# Changing a minibinder against a phosphoribosyl isomerase

The starting design was a 66-residue helical minibinder against 1-(5-phosphoribosyl)-5-[(5-phosphoribosylamino)methylideneamino] imidazole-4-carboxamide isomerase, a histidine biosynthesis enzyme from TACK group archaea. Nothing here was made or tested; all structures and binding effects were computed.

Target sequence: MKVIPAIDVVSRKVARLYMGDIGKATVYQLRPIEALRKWEQEGAEIVHIVDLDAAHGRGSNMEVILQLIAEANVEVQVAGGIRSLDKALMLLEAGASRVVIGTVFIEKPELAKEFIRQLGSDKVIVALDHFKGKVAIRGWREITDRPLIGEVRRAKEMGFNWVLISSIERDGTLSGINEESIEEIVKLGDIKLLVAGGVSSLDDVVKAKRAGAYGLIIGKALYEGLINLREAIRVGLREV

Starting binder: EFDFNLEFPSEEIKEEFEQLLEDNPELREIFMTGDSTANMEYYYENPEEFGDSASVFFLVMHLLYY

Predicted structure:
């Protein structure tokens, strides 16, 4: 199983917020290139870059993202506000290995088909962010009536090879991995399943690998020091 | 009393989010619980109370919990 560090870009920086036990928030402020080099040195083979401003309709970090792609020595996949073939082509031509679409898959199925036809199924990831088993769109502003498993089946039927699932719901803690949901999706066959969220310990890495995930994207837990990336990669390579 | 120390990516994002919580005391109480599911449930039950501030709300939820 691939263990994939996330790089979340806000206002041209790597940004994270968290509340400490005494009500103090800490911002992890790195230059995006410093985060990239750290994760490469710790053994990442793939990095997941998210333009959070574009994802939430607050602007774009395209210049920073293009610089990261150009400087990377590992595979890069890019998410956040990818709503056109022109943006997807720009990222792929710059050297990104894959691009992530979410809202386009739900709202514009004919455009989603053009992503496969023009870019190839190995270049496009369908992201299915979900709340209580229902797919979310438009930067989480809208919960659809579409069940997660039904949309995974539909993505497979359209010819997508890569699916990313992320749960929006949390219980106020870093909850564990939902092994049953991963196993159900993996049983469909012929999908490279990426999972994001719910990672708080190395045990969660084991659970995701055991359930059959192709990759596990880790953000919060790496920046908060709950998990060391090099150790998580070693655990992801172990026999279960 | 709005009394928590959050460092934001920018002063603009900080001011927008603090104004959202000042305008929505019930949301402020839910936010202080640290329960992301409760915060998201409040949004989906009351989307009209957020208006243009929905974008800063989801950005902050992402930065804190994801």
């Amino acid at each position: 199983m691939k263990v994939i560090p996330a790089i979340d870009v806000v206002s041209r920086k790597v940004a994270r917020l968290y509340m400490g036990d005494i009500g103090k928030a800490t911002v992890y402020q790195l230059r995006p290139i410093e985060a990239l080099r750290k994760w490469e040195q710790e053994g990442a083979e793939i990095v997941h870059i998210v333009d959070l401003d574009a994802a939430h309709g607050r602007g774009s970090n395209m210049e920073v993202i293009l610089q990261l792609i150009a400087e990377a020595n590992v595979e890069v996949q890019v998410a956040g506000g990818i709503r056109s073939l022109d943006k997807a082509l720009m990222l792929l031509e710059a050297g990104a290995s894959r691009v992530v679409i979410g809202t386009v898959f739900i709202e514009k199925p004919e455009l989603a088909k053009e992503f496969i036809r023009q870019l190839g199924s190995d270049k496009v990831i369908v992201a299915l962010d979900h709340f209580k088993g229902k797919v979310a769109i438009r930067g989480w502003r809208e919960i659809t009536d579409r069940p997660l498993i039904g949309e995974v089946r539909r993505a497979k039927e359209m010819g997508f090879n890569w699916v990313l699932i992320s749960s929006i719901e949390r219980d106020g803690t870093l909850s564990g991995i939902n092994e049953e949901s991963i196993e159900e999706i993996v049983k469909l066959g012929d999908i490279k399943l990426l999972v994001a969220g719910g990672v708080s310990s190395l045990d969660d890495v084991v659970k995701a690998k055991r359930a059959g995930a192709y990759g596990l994207i880790i953000g919060k837990a790496l920046y908060e020091g709950l998990i060391n990336l090099r150790e998580a990669i070693r655990v992801g390579l172990r026999e279960v | 009393e709005f009394d928590f120390n959050l460092e934001f990516p920018s002063e603009e994002i900080k001011e927008e989010f603090e104004q959202l919580l000042e305008d929505n005391p019930e949301l402020r109480e839910i936010f202080m619980t640290g329960d992301s599911t409760a915060n998201m449930e409040y949004y989906y039950e009351n989307p009209e109370e957020f208006g243009d501030s929905a974008s800063v709300f989801f950005l902050v939820m992402h930065l804190l919990y994801y």

The binder sat mainly on its third and fourth helices. From helix 3, Thr37, Met40 and Tyr44 covered target Phe131, with the latter two also reaching target Trp140. From helix 4, Phe58 and His62 met that same tryptophan, while Leu59 lay against target Val10, Leu52, His56 and Arg58. Binder Glu16 and Glu41 formed salt bridges with target Arg58 and Lys132, respectively. Each round altered the baseline, the best design up to that point.

Round 1. The predicted affinity of p.Glu16Gln + p.Thr37Asp + p.Ala54Glu + p.Tyr66Arg came out far behind the baseline. No reliable pose emerged, leaving only the old contacts to reason from. Gln16 lacked the charge that had paired with target Arg58, and Asp37 put a charge where threonine had touched target Phe131. At the C-terminus, Arg66 may have been repelled by target Arg16 and Arg170.

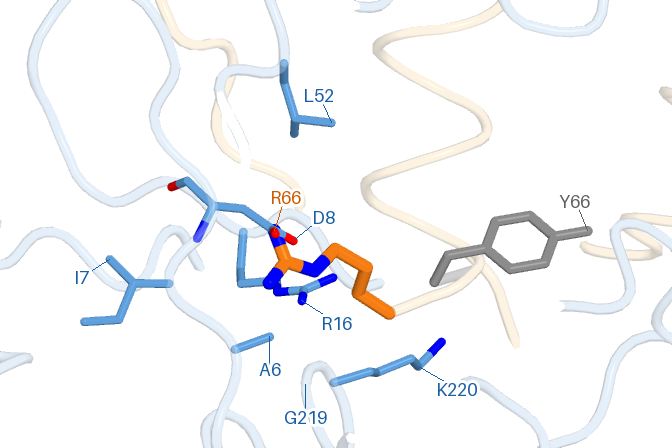
The p.Tyr66Arg change laid onto the earlier pose, with the old side chain gray, the new one orange, and target residues including Asp8, Arg16 and Lys220 blue. The close-ups each come from a single predicted structure, whose polar contacts are dashed; a bond that most other predictions lack is treated as absent in the text.

Round 2. On this prediction, p.Asn5Gln + p.Asp35Gln + p.Leu59His would make binding much weaker. The model could not place the binder reliably. Loop residues Asn5 and Asp35 had only grazed the target, so the likeliest culprit was the flat, polar histidine replacing a leucine nestled against target Val10 and Leu52.

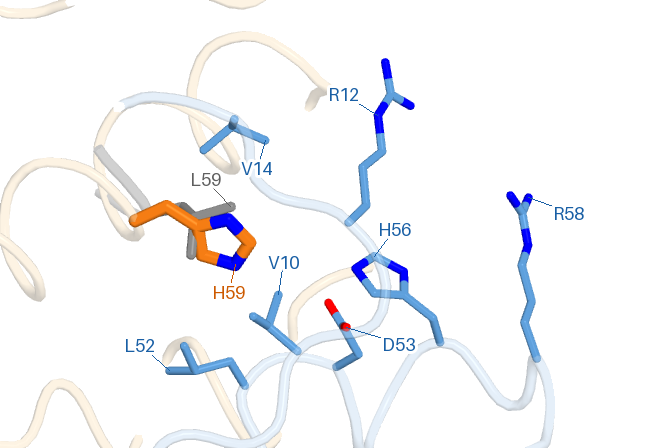
The p.Leu59His change with target Val10, Leu52, His56 and Arg58.

Round 3. With p.Leu6Phe + p.Tyr44Phe + p.Tyr65Phe + p.Tyr66His, binding held about steady, per the model, and the baseline stayed. Phe44 kept target Phe131 and Ile143 but lacked the hydroxyl that had bonded to the target Trp140 backbone. His66 gave up tyrosine's hydrogen bonds and found one to target Ser166. Phe6 traded target Ala25 for Leu17, and Phe65 remained peripheral. Gains and losses may have cancelled.

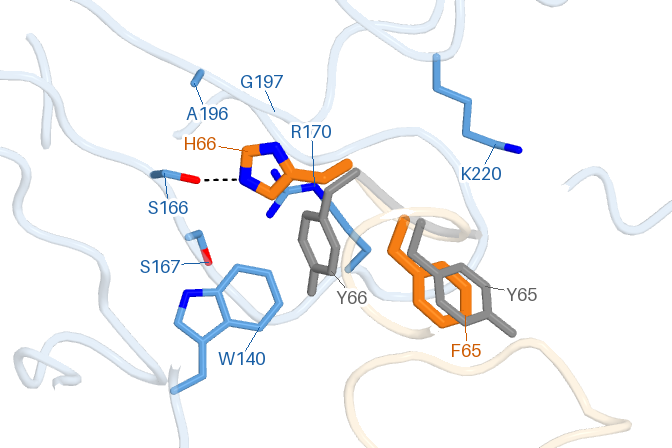
The p.Tyr66His + p.Tyr65Phe changes with target Trp140, Ser166 and Arg170.

Round 4. Next came p.Leu6Phe + p.Glu49Lys + p.Phe58Met, and predicted binding improved. Met58 kept phenylalanine's partners, target His56, Trp140 and Arg141. Its flexible chain may have let helix 4 settle, since binder Ala54 now rested on target Arg141 and binder Tyr65 bonded through its backbone to target Arg170. Phe6 lay on target Leu17 and Met19, while Lys49 made no lasting contact. None could be credited alone, and all three were carried forward.

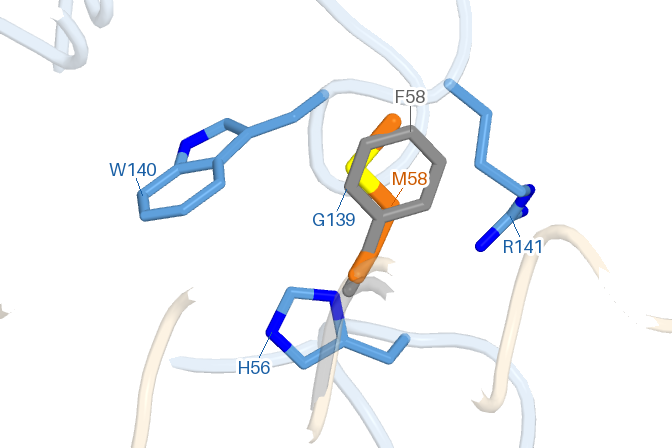
The p.Phe58Met change with target His56, Trp140 and Arg141.

Round 5. In the calculation, p.Ala54Gly + p.Leu59Gln + p.Tyr65Trp appeared to compromise binding. Gln59 gained hydrogen bonds to target Asp53 and Arg58 but lost target Leu52, suggesting that polar bonds did not replace leucine's close fit. Gly54 nearly lost touch with target Arg141, and glycine also tends to loosen helices. Trp65 merely kept the existing backbone bond.

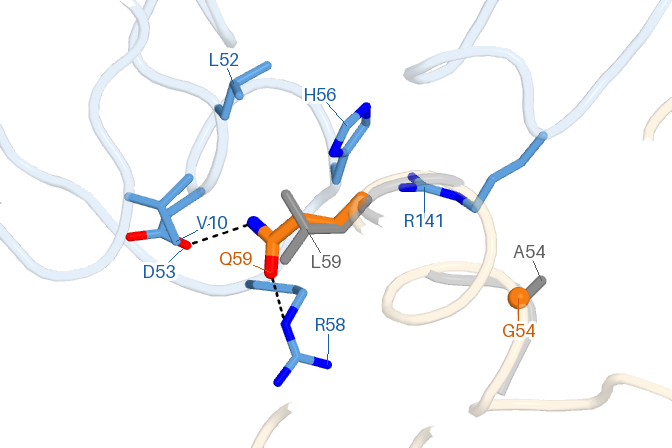
The p.Leu59Gln + p.Ala54Gly changes with target Leu52, Asp53, Arg58 and Arg141.

Round 6. The predicted affinity of p.Phe6Lys + p.Ile13Trp + p.Tyr66Asp came out about even, so the baseline stood. Lys6 let go of target Leu17 and Met19, while Trp13, in helix 1, reached target Val10 and Leu17. Asp66 lost the ring's contact with target Trp140 and formed a salt bridge with target Arg170, but sat near the like charge of target Asp8. Both ends of the binder seemed to trade benefits for costs.

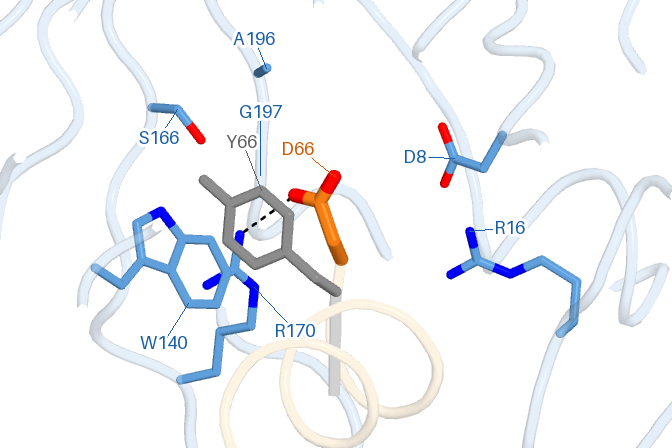
The p.Tyr66Asp change with target Asp8, Arg16, Trp140 and Arg170.

Round 7. As modelled, p.Asn5Gln + p.Phe8Ser + p.Val60Ile + p.Leu64Val would weaken binding greatly. No dependable pose was found. Leu64 had lain on target Leu17 and Met19, and the shorter, beta-branched valine may have reached less well and suited the helix less. Asn5 had bonded backbone to backbone with target Ala25. Phe8 and Val60 had only brushed the target, though they may have supported the binder's own fold.

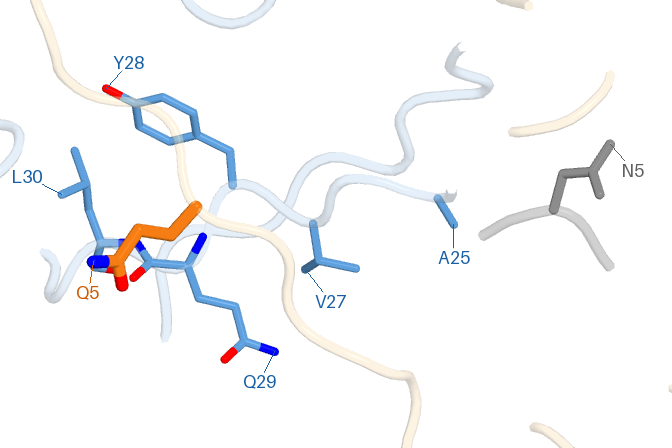
The p.Asn5Gln change laid onto the earlier pose, with target Ala25, Val27 and Gln29.

Round 8. With p.Asp3Glu + p.His62Tyr + p.Leu63Ile + p.Tyr65Met, binding rose, per the model. Tyr62 kept target Leu52 and Trp140 and extended to hydrogen-bond with target Asp8. Met65 lay along target Trp140, Ile168 and Glu169, where tyrosine had offered only a backbone bond. Ile63 kept target Ala15 and moved its backbone bond from target Leu17 to Arg16, while Glu3 stayed clear of the interface. Fuller coverage around the target's tryptophan was a plausible explanation, and all four changes joined the baseline.

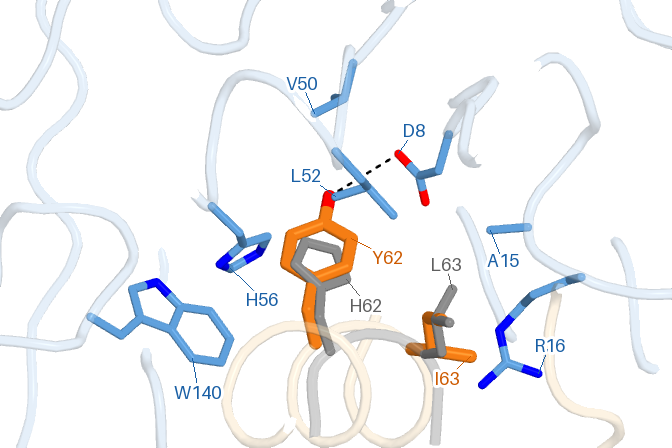
The p.His62Tyr + p.Leu63Ile changes with target Asp8, Ala15, Leu52 and Trp140.

Round 9. For p.Ser10Asn + p.Tyr44Pro + p.Met61Ala + p.Tyr62His, predicted binding worsened sharply. The complex had no trustworthy arrangement. Proline removed the ring that had covered target Phe131, Trp140 and Ile143, and probably distorted helix 3 as well. His62 undid the tyrosine's longer reach, while Ser10 and Met61 had been marginal contacts.

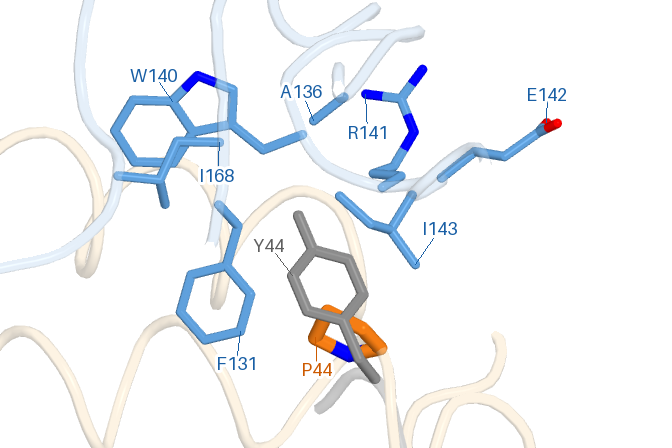
The p.Tyr44Pro change laid onto the earlier pose, with target Phe131, Trp140 and Ile143.

Round 10. In the model, p.Tyr44Phe + p.Met58Phe + p.Tyr62His appeared to reduce binding. Phe44 lost target Phe131 and the bond to the target Trp140 backbone, and His62 no longer reached target Asp8. Phe58 kept methionine's partners. Since p.Tyr44Phe had been part of an even result in round 3, the reversions at 58 and 62 may have carried much of the cost.

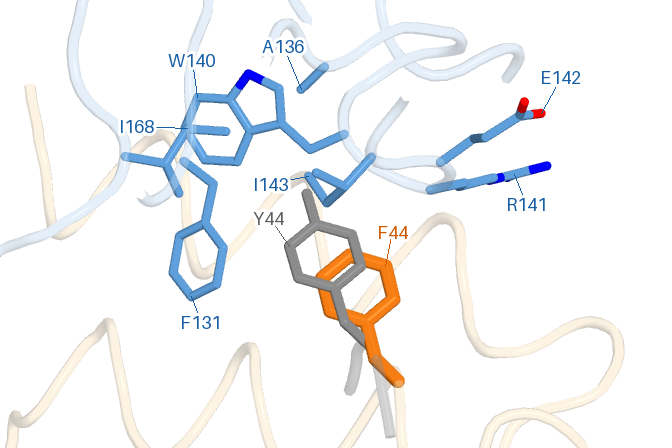
The p.Tyr44Phe change with target Phe131, Trp140, Arg141 and Ile143.

Round 11. The computed affinity of p.Glu16Arg + p.Met40Ile + p.Tyr44Phe fell far below the baseline. No pose could be trusted. Arg16 would have faced target Arg58 with a like charge in place of a salt bridge. The shorter, branched Ile40 may also have failed to span target Phe131, Trp140 and Ile168 as methionine had.

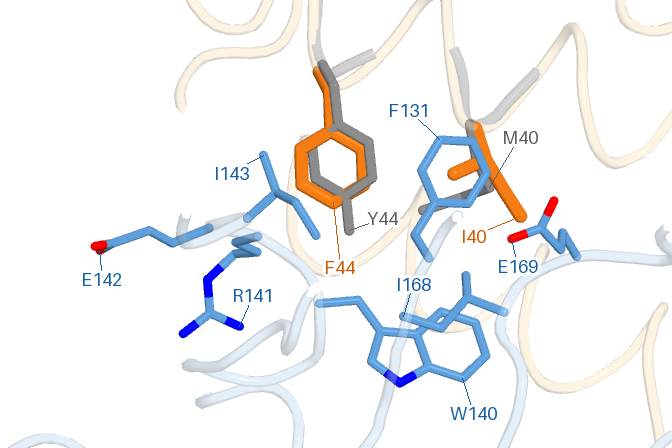
The p.Tyr44Phe + p.Met40Ile changes laid onto the earlier pose, with target Phe131, Trp140 and Ile168.

Round 12. By this prediction, p.Glu7Phe + p.Ala54Leu + p.Ser55Asn + p.Val56Ile would make binding far weaker. The binder's placement became uncertain. Glu7 had touched target Leu17, Ala54 had met target Arg141, and Ser55 and Val56 had rested on target Arg58, the serine with a hydrogen bond. Enlarging three consecutive residues may have crowded this stretch of helix 4.

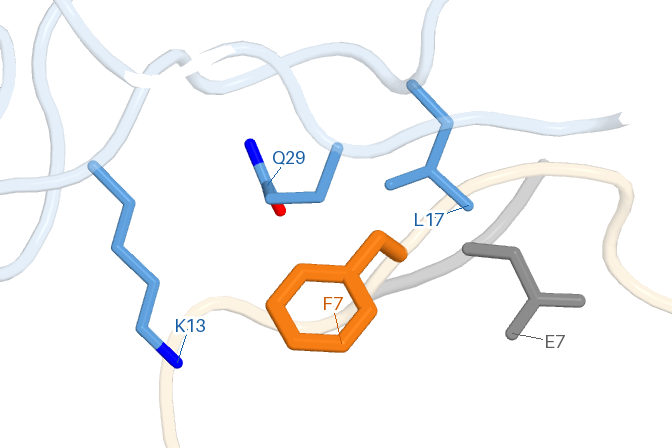
The p.Glu7Phe change laid onto the earlier pose, with target Lys13, Leu17 and Gln29.

Round 13. With p.Glu7Asp + p.Thr33Ser + p.Tyr66Asn, modelled binding increased, and all three were kept. The contacts did not readily explain why. Asp7 still touched target Leu17, Ser33 stayed off the interface, and Asn66 retained only the backbone bond to target Lys220. Binder Tyr62 gained target His56 but lost target Asp8, suggesting that its hydrogen bond there was dispensable.

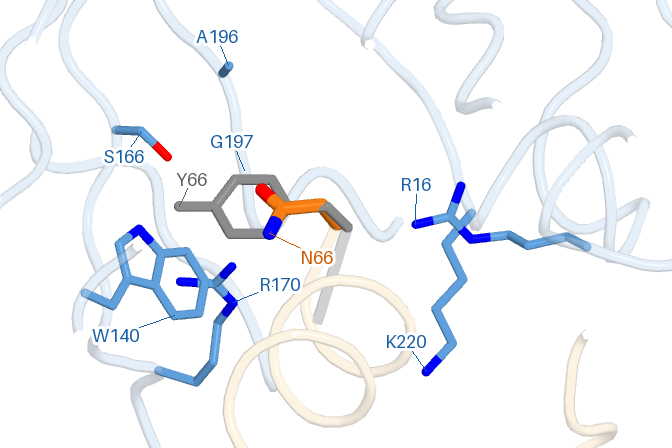
The p.Tyr66Asn change with target Trp140, Ser166, Ala196 and Lys220.

Round 14. For p.Glu16Ile + p.Leu59Met + p.Leu64Met, predicted binding deteriorated greatly. There was no convincing pose. Ile16 could not form the salt bridge with target Arg58. Met59 stayed hydrophobic but lacked leucine's branched shape against target Val10, Leu52 and His56. Leu64 had bonded to target Lys220 through its backbone, which methionine could in principle preserve.

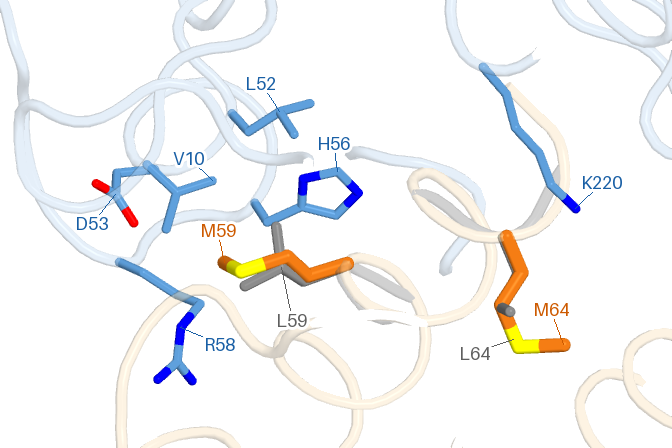
The p.Leu59Met + p.Leu64Met changes laid onto the earlier pose, with target Val10, Leu52, His56 and Lys220.

Round 15. In the calculation, p.Met58Phe + p.Tyr62His + p.Asn66Gln appeared to compromise binding severely. The binder shifted. Phe58 left target Trp140 and Arg141 for Met19, His62 kept only target Trp140, and Gln66 bonded to target Arg141 instead of Lys220. As in round 10, reverting 58 and 62 together accompanied a loss, suggesting that the methionine and tyrosine helped seat helix 4.

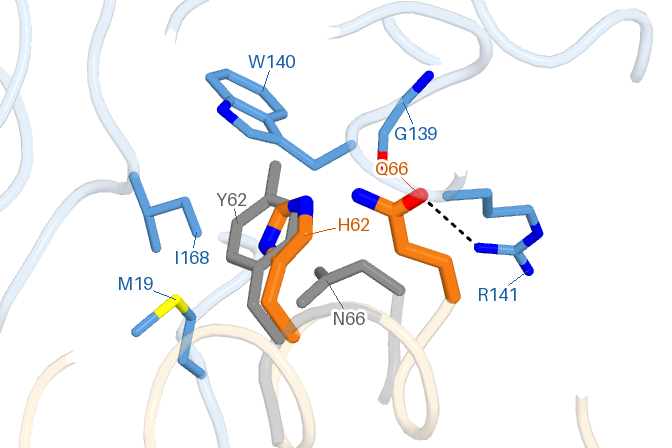
The p.Tyr62His + p.Asn66Gln changes, with the old binder laid onto the new pose, beside target Met19, Trp140 and Arg141.

Round 16. The predicted affinity of p.Val56Ile + p.Ile63Val + p.Met65Gln came out far behind the baseline. The binder adopted a different pose, with Ile56 on target Phe131, Val63 away from target Ala15, and Gln65 on target Tyr18. Replacing the methionine that had lain on target Trp140 and Ile168 with a polar amide may have released the helix end, though the other changes could have contributed.

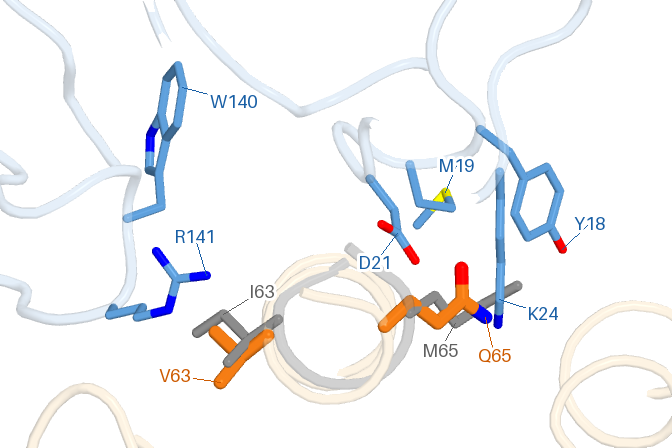
The p.Met65Gln + p.Ile63Val changes, with the old binder laid onto the new pose, beside target Tyr18, Trp140 and Arg141.

The best design was that of round 13, which also carried the changes from rounds 4 and 8. It had a confidently modelled interface and was predicted to bind far better than the start.

Final binder: EFEFNFDFPSEEIKEEFEQLLEDNPELREIFMSGDSTANMEYYYENPEKFGDSASVFMLVMYILMN

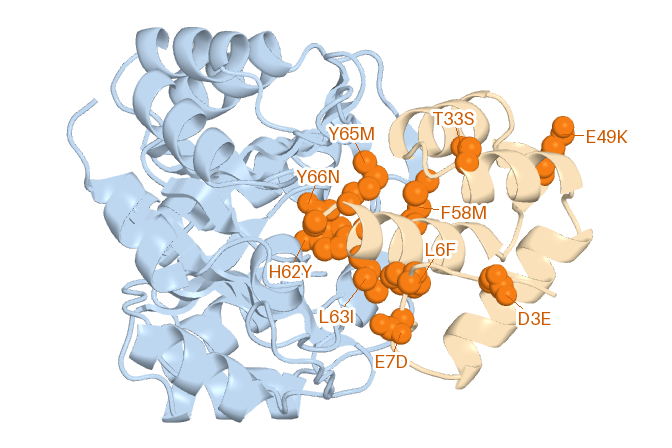
The whole final complex, with the target pale blue, the binder pale orange, and side chains that differ from the start as orange spheres.

Because changes always came in groups, what this target wants is an inference. The predictions favor surrounding target Trp140 with flexible methionines at binder positions 40, 58 and 65 and aromatic rings at 44 and 62, preferably tyrosines. They favor leucine at 59 against target Val10 and Leu52, and isoleucine at 63 against target Ala15. Near the target's arginines they favor glutamate at 16 and small residues at 54 and 55. Thr37 and Glu41 held target Phe131 in the final design, the latter also pairing with target Lys132. Position 66 did not need a ring, and the best design had asparagine there.

The predictions argue against removing or reversing the charge at 16, replacing Leu59, putting proline in helix 3, crowding positions 54 to 56, or making position 65 a polar amide.